Notes on a minibinder for a Giardia intestinalis ubiquitin-like domain-containing protein

The binder covered a face of the target built largely from beta strands, where methionine, valine, tyrosine and proline side chains formed a mostly nonpolar patch. Loops and helices around it supplied a histidine and several charged residues. The target was a ubiquitin-like domain-containing protein from Giardia intestinalis, and the binder was a 71-residue minibinder with three helices.

Target sequence: MAAIMVRCISSFEHGVVLYMPVKVSKGETLAEVAQQVCQRVKTEPKYKPLRTRIDAFDTFKVYVTPGQPKPPNLIIASEGDEFTPDNWGGLDELGIESGTELSFFSSSAYRKYKEDRMLN

Starting binder: GRPSIEELEAAIALLEQMVENPEEFLAEAFEVLAEYLGAEEAEAWVEDFQQENREQIRILRRRIERQRRAQ

Folding the sequences together gives this model.
Amino acid sequence: MAAIMVRCISSFEHGVVLYMPVKVSKGETLAEVAQQVCQRVKTEPKYKPLRTRIDAFDTFKVYVTPGQPKPPNLIIASEGDEFTPDNWGGLDELGIESGTELSFFSSSAYRKYKEDRMLN
Amino acid sequence: GRPSIEELEAAIALLEQMVENPEEFLAEAFEVLAEYLGAEEAEAWVEDFQQENREQIRILRRRIERQRRAQ
Repeated sequence: MAAIMVRCISSFEHGVVLYMPVKVSKGETLAEVAQQVCQRVKTEPKYKPLRTRIDAFDTFKVYVTPGQPKPPNLIIASEGDEFTPDNWGGLDELGIESGTELSFFSSSAYRKYKEDRMLN
Repeated sequence: GRPSIEELEAAIALLEQMVENPEEFLAEAFEVLAEYLGAEEAEAWVEDFQQENREQIRILRRRIERQRRAQ
């Protein structure tokens, strides 16, 4: 049994991130993690702000690996592996270990955020 | 487009709720992190997250001030 922290990025523009700890069993996949996150967003009051956005979330990206310093960007790391739905395989196979923080977000929102930073 | 002052205020309100209510928003994260990484690391994580949220509130308040002066 391992644990990861899922950073649900509610808003890139406002820098709003809600954390969800997820305990994972051996062999569990990112697809199953995404399903658990979506279910908990829809049922737990503290995640209510994510309910209008969570169905558009389609990307995981590593934010912090165990033993490494936090990235300087408080919203999302500039570096780190990204996983789209065709790559939501087993956590062990993907090298995602206990204590990892994964950002979970809409790729279209992330693309807009990156474009806005380039123009500003 | 750029967020309205109302949208910025709503984001601040949410961040303030998380800062002001750590038992509601952070207790599960603390317990999970303490189990896997130890209590000292979990405490440091909670302190860092709270400080990051306070900093984001300050950033958003400055953006509201700039937008109000530009109007």

Every structure here was predicted, and every binding outcome was computed from those structures rather than measured. Each design was made from, and compared with, the best one so far, called the parent. All swaps were in the binder, and residues belong to the binder unless marked as the target's.

The predicted grip of the L8→H + A29→S variant on the target tightened. On helix 1, L8 had only grazed target H14, whereas H8 packed against it, and Q56 also closed in on that ring. On helix 2, S29 rested on target P21 as alanine had. Better enclosure of target H14 seemed the likelier explanation, although neither swap was tested alone. This design became the parent.

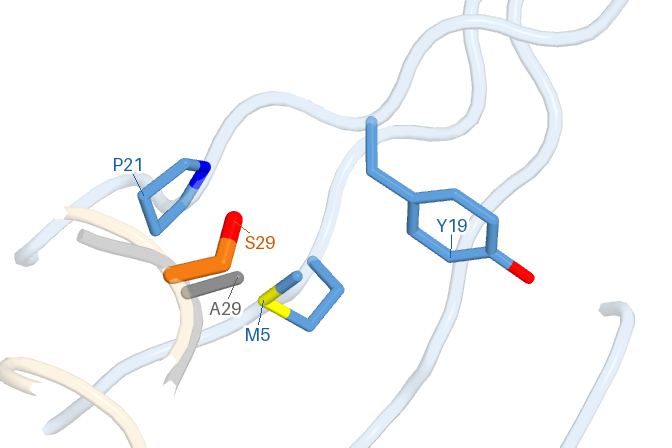
A29→S beside target M5, Y19 and P21, with the old side chain gray, the new one orange and target residues blue. Each close-up shows one of several predicted models, with close polar atoms joined by dashes; the text follows the consensus of the predictions, so the two can differ.

For E24→D + Y36→F, predicted affinity came out roughly flat. Either acid at position 24 only brushed target K46. F36 kept the tyrosine's packing on target M1, A2 and A3 and also reached target K23, suggesting that the hydroxyl contributed little. The parent was kept.

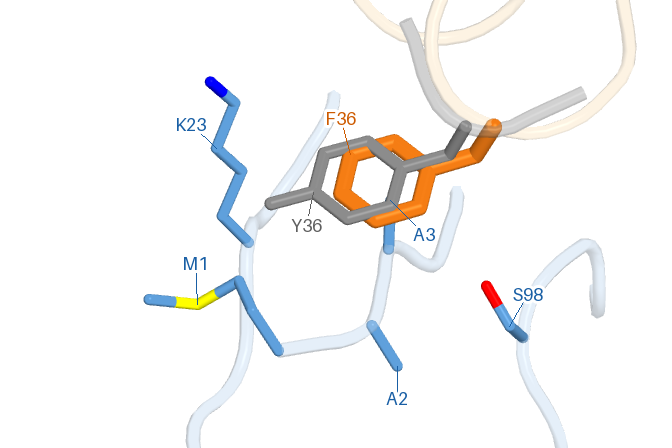
Y36→F among target M1, A2, A3 and K23.

With E24→I, the binder was expected to bind about equally well. Isoleucine, like glutamate, made only glancing contact with target K46. This position apparently lay too far toward the rim for its charge or shape to matter much, and the swap was not retained.

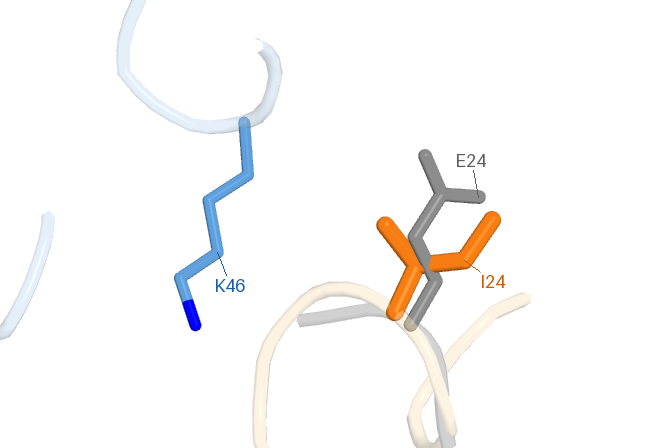
E24→I near target K46.

The modelled grip of the E24→K + E28→M + Q56→L variant loosened sharply. In the parent, E28 lay against target P21 and formed salt bridges with target R40 and K46, while Q56 hydrogen-bonded to the backbone of target H14. The variant could not be placed on the target with confidence, so its contacts were unknown. Methionine and leucine could not have supplied those polar bonds, and K24 may have repelled target K46, but the effects were inseparable.

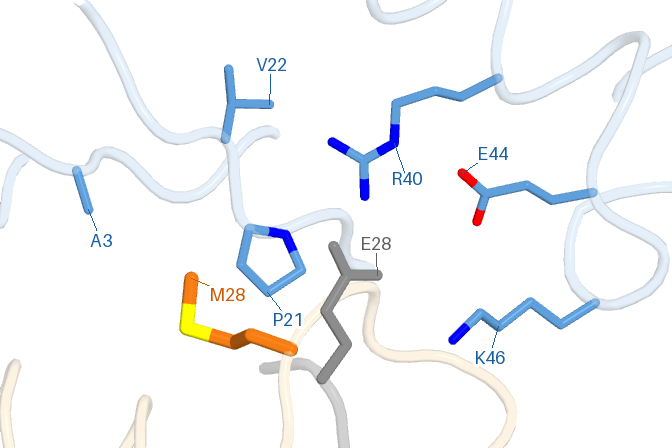
E28→M with target P21, R40, E44 and K46.

For L37→Y, predicted affinity went down. Leucine had sat against target G99 at the end of helix 2. Tyrosine hydrogen-bonded to that glycine's backbone and reached target P66. These plausible-looking contacts did not explain the loss, and leucine stayed.

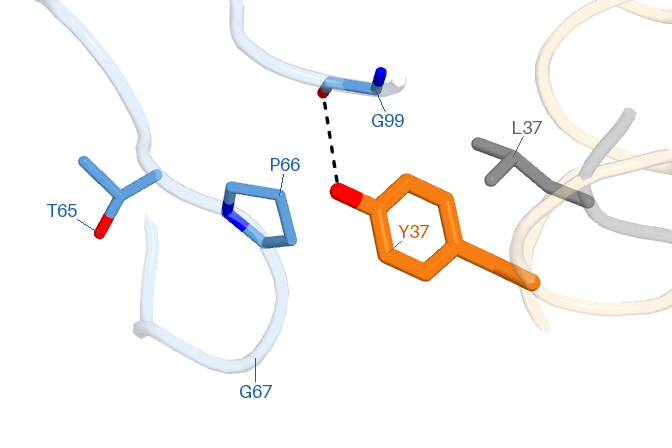
L37→Y near target P66 and G99.

With F25→W, the binder was predicted to bind better. Both rings lay against target K46, whose long aliphatic stem suits an aromatic neighbor. W25 added a backbone hydrogen bond with that lysine, and M18 gained packing on target L18. The larger ring may have seated this part of the binder more snugly. The swap was carried into the new parent.

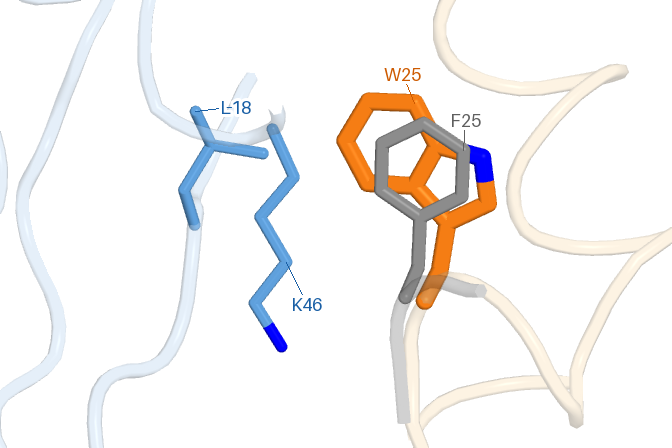
F25→W beside target L18 and K46.

The computed grip of the F49→L + E52→T + R63→V variant loosened. Along helix 3, L49 still met target Y19 and T52 still met target L74. However, the salt bridge from E52 to target K70 disappeared, as did the hydrogen bond from R63 to the backbone of target E13. Elsewhere, E28 lost its bridge to target K46. The missing polar links probably outweighed a hydrogen bond gained between W45 and target E101.

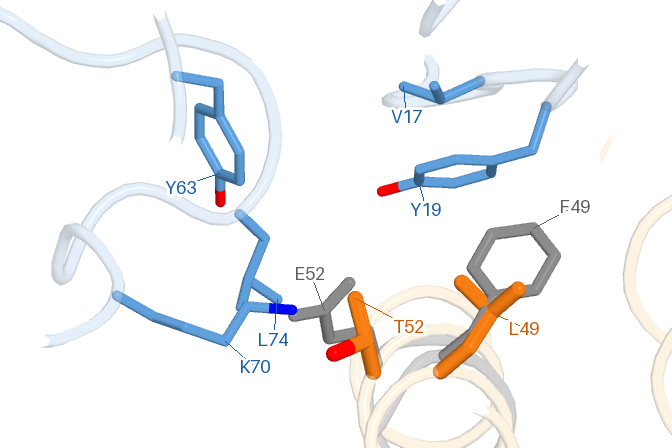
E52→T and F49→L near target Y19, K70 and L74.

For L37→G + W45→F + F49→Q, predicted affinity fell. Glycine gave up the contact with target G99, while F45 stayed on target M5 and Y19, and Q49 stayed on that same tyrosine. S29 left target P21, and E28 lost its bridge to target K46. A helix-weakening glycine and a polar amide in a nonpolar patch were both reasonable suspects.

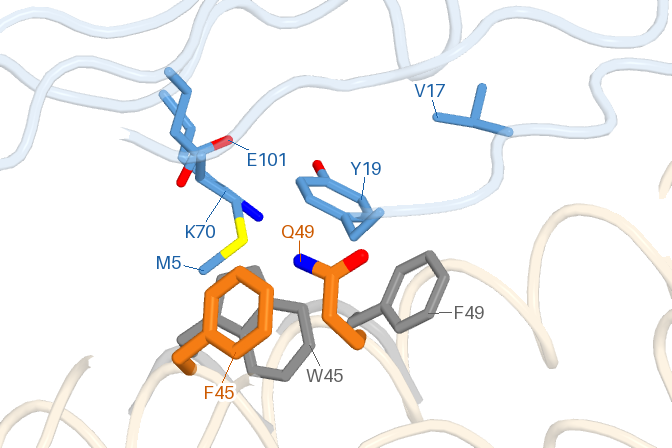
W45→F and F49→Q facing target M5, Y19 and E101.

With W45→F + F49→I, the binder was expected to bind about as well as the parent, which was kept. F45 covered target M5, Y19 and E101, and I49 held the contact with target Y19. E52 gained a hydrogen bond to that tyrosine, while M18 left target L18. This pair of smaller hydrophobic residues was tolerated, which pointed toward G37 or Q49 as the source of the preceding loss.

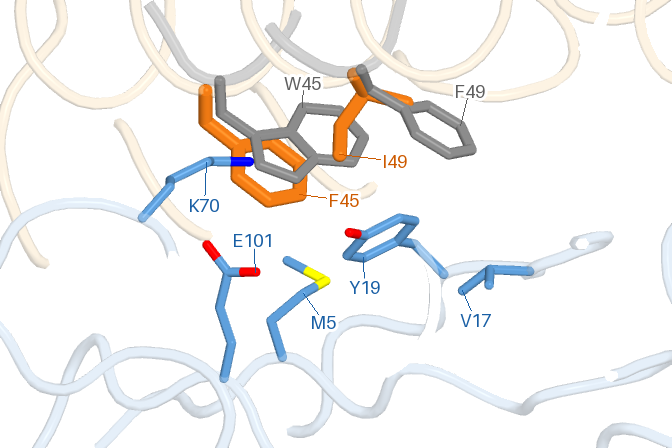
W45→F and F49→I facing target M5, Y19 and E101.

The predicted grip of the S29→L + W45→I variant weakened. L29 reached target M5 as well as target P21, but I45 only skimmed target M5 and E101 and no longer lay on target Y19. M18 also left target L18, and W25 lost its backbone hydrogen bond. Position 45 seemed to need the reach of an aromatic ring, though crowding by L29 could also have contributed.

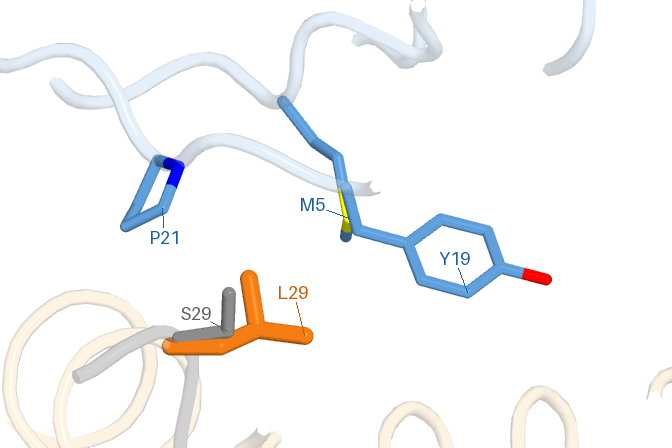
S29→L beside target M5, Y19 and P21.

For A11→K, predicted affinity dropped steeply. Alanine had fitted directly against target H14, and with lysine no reliable binding pose emerged. A long, charged side chain probably could not be accommodated where helix 1 approached the target so closely.

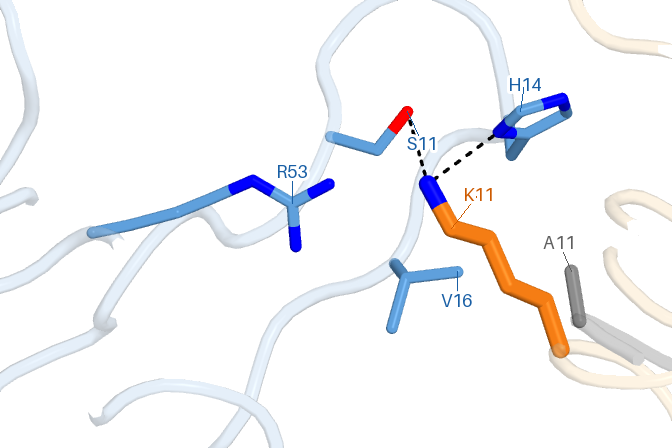
A11→K with target H14, V16 and R53.

With G1→E + E28→Q + Y36→F, the binder was predicted to bind worse. G1 had grazed target E13, whereas E1 found no lasting partner, and F36 reproduced the tyrosine's contacts. Q28 remained on target P21 but traded the salt bridges to target R40 and K46 for a hydrogen bond to the arginine. Since Y36→F had been tolerated earlier, the lost charge at position 28 was the leading suspect.

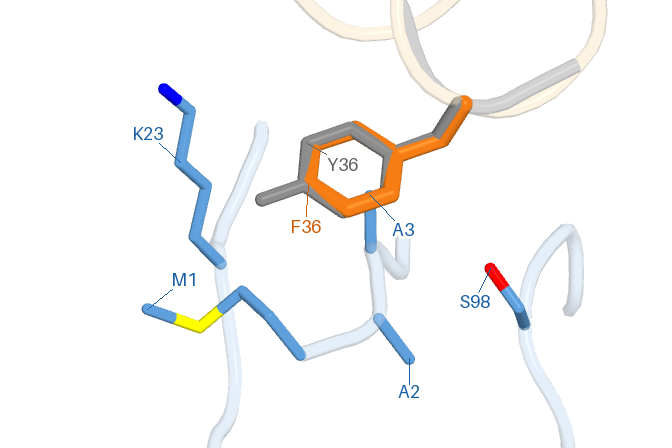
Y36→F beside target M1, A2, A3 and K23.

The modelled grip of the L33→K + Y36→F variant loosened. K33 kept the leucine's contact with target M5 and added a salt bridge to target E101, but the contacts along helix 2 rearranged. Residue 36 moved from the target's N-terminus to target S98 and G99, and the bridges from E28 to target K46 and from E35 to target K23 broke. The new ion pair apparently came at the price of a poorer overall fit.

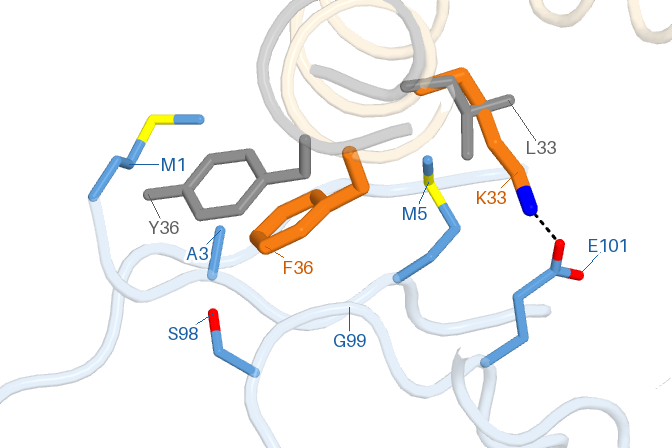
Y36→F and L33→K near target M5, S98, G99 and E101, with the old binder laid onto the new pose.

For L15→P, computed affinity went far down. Leucine had packed against target V16, and proline made no stable contact. L14 shifted from target P49 to target L18, and Q56 lost its packing on target H14. Lacking a backbone amide hydrogen, proline probably distorted helix 1 as well as removing a hydrophobic contact.

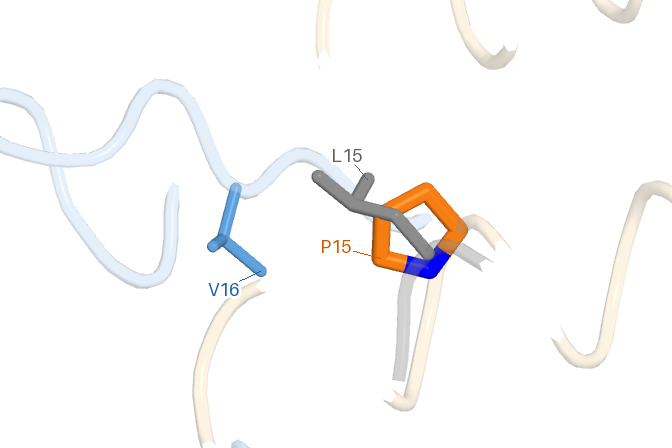
L15→P next to target V16.

With E7→F, the binder was expected to bind less well. Phenylalanine only brushed target H14, as glutamate had. Meanwhile, P3 came away from target E13 and H14, and L15 from target V16. The ring seemed to unsettle its neighbors without finding a useful surface of its own.

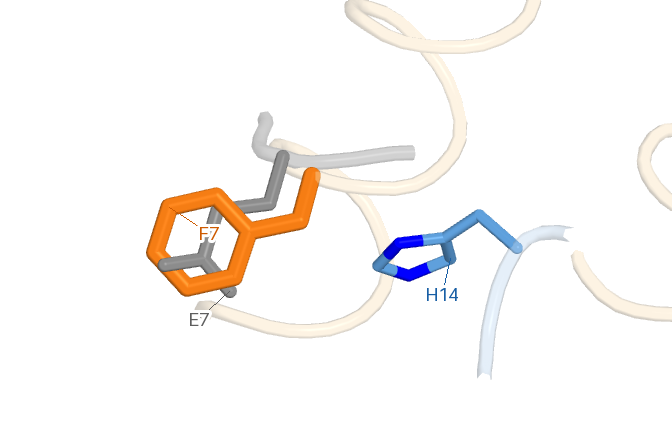
E7→F near target H14.

The predicted grip of the E35→K variant loosened greatly. Glutamate had formed a salt bridge with target K23, whereas lysine held no consistent contact. Reversing the charge most likely turned attraction into repulsion at this edge of the interface.

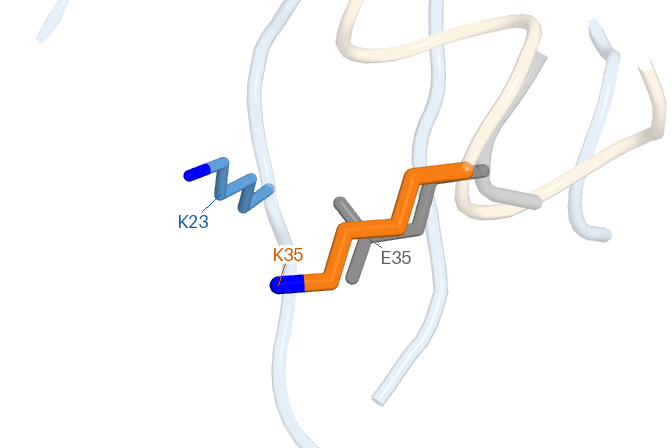
E35→K opposite target K23.

For E23→M + Y36→L + Q67→A, predicted affinity went up. Positions 23 and 67 had no persistent target contact before or after. L36 touched only target M1, less than tyrosine had covered, but S29 gained target M5, E35 gained target M1, and W45 hydrogen-bonded to target E101. The polar links from W25 and E28 to target K46 were lost, and V32 left target K23. The smaller leucine may have let helix 2 settle differently, although the two other swaps could have helped by favoring helical structure. All three entered the new parent.

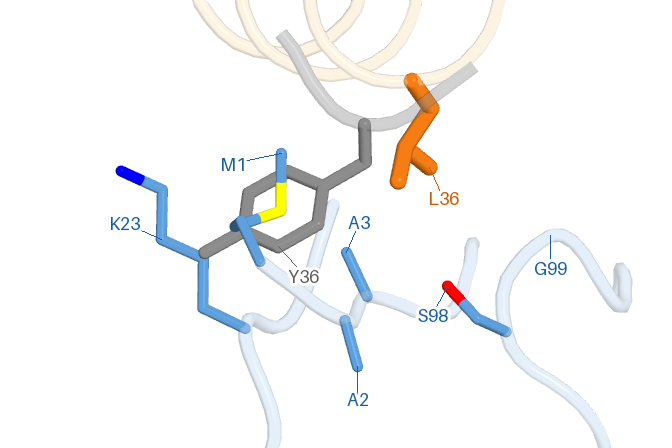
Y36→L among target M1, A2, A3 and K23.

With L26→N + E52→M + L60→F, the binder was predicted to bind far worse. N26, like leucine, scarcely reached target Y19, and F60 stayed on target H14. M52 lay against target K70 and L74 but could not form the salt bridge. On helix 1, H8, L14 and L15 lost their respective contacts with target H14, P49 and V16, although L14 picked up the valine. The lost charge, crowding by F60 or disturbance of the binder's own packing by N26 could each have been responsible.

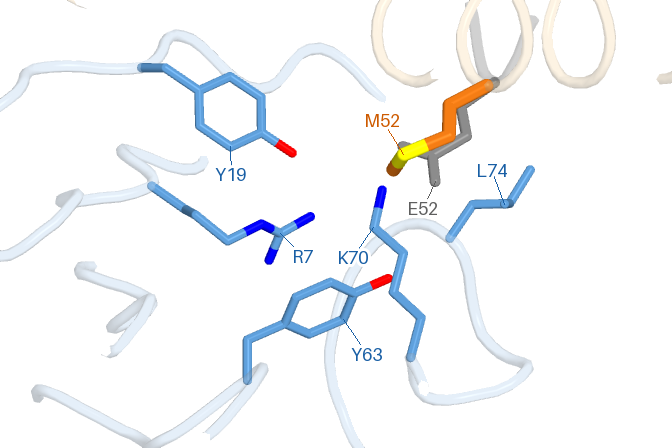
E52→M near target Y19, K70 and L74.

The computed grip of the V32→A + E52→D variant neither tightened nor loosened appreciably. Aspartate preserved both the bridge to target K70 and the packing on target L74, so a shorter acid appeared sufficient. Valine had rested on target P21, whereas alanine only grazed it, and L36 left target M1, with little net effect. The parent was kept.

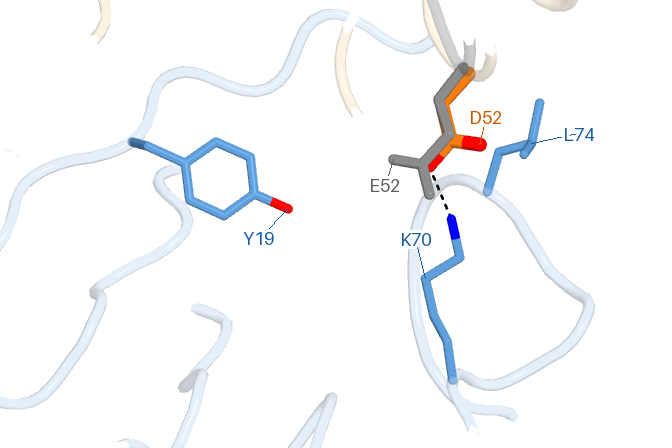
E52→D near target Y19, K70 and L74.

The best design overall carried L8→H + E23→M + F25→W + A29→S + Y36→L + Q67→A. It had a confidently modelled interface and was predicted to bind far better than the starting binder.

Final binder: GRPSIEEHEAAIALLEQMVENPMEWLAESFEVLAELLGAEEAEAWVEDFQQENREQIRILRRRIERARRAQ

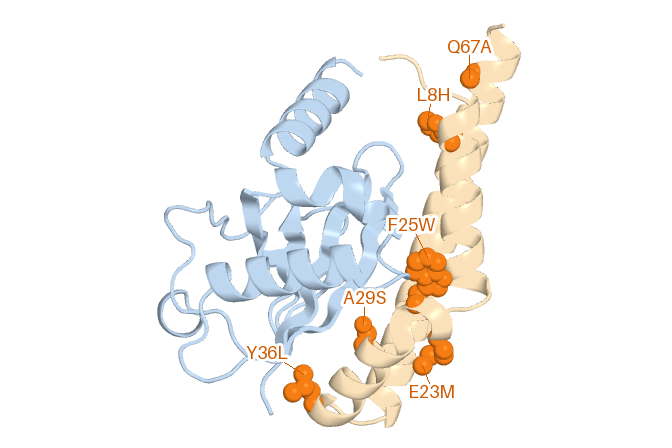
The whole final complex, with the target pale blue, the binder pale orange and side chains that differ from the start shown as orange spheres.

Taken together, the predictions favored a binder that enclosed target H14 with H8, a small A11, Q56 and L60, while an intact helix 1 placed L15 on target V16. Across the strands, they favored tryptophan at position 25 against target L18 and K46, a small residue at 29 by target P21, and leucine at 33 on target M5. Target Y19 appeared best served by an aromatic ring at 45 and a hydrophobic residue at 49. Leucine sufficed at 36 and was preferred to tyrosine at 37, while position 24 accepted either an acid or isoleucine. Many of these preferences came from combined swaps and remained tentative.

Around the rim, the predictions favored acids at 28, 35 and 52, facing target R40, K23 and K70 respectively, although the bridge from E35 was no longer evident in the final model. They ran most clearly against lysine at 11 or 35 and proline at 15. Designs that removed the rim acids, put lysine at 33 or added an aromatic ring at 7 or 37 were also predicted to bind more weakly, even when they gained new contacts.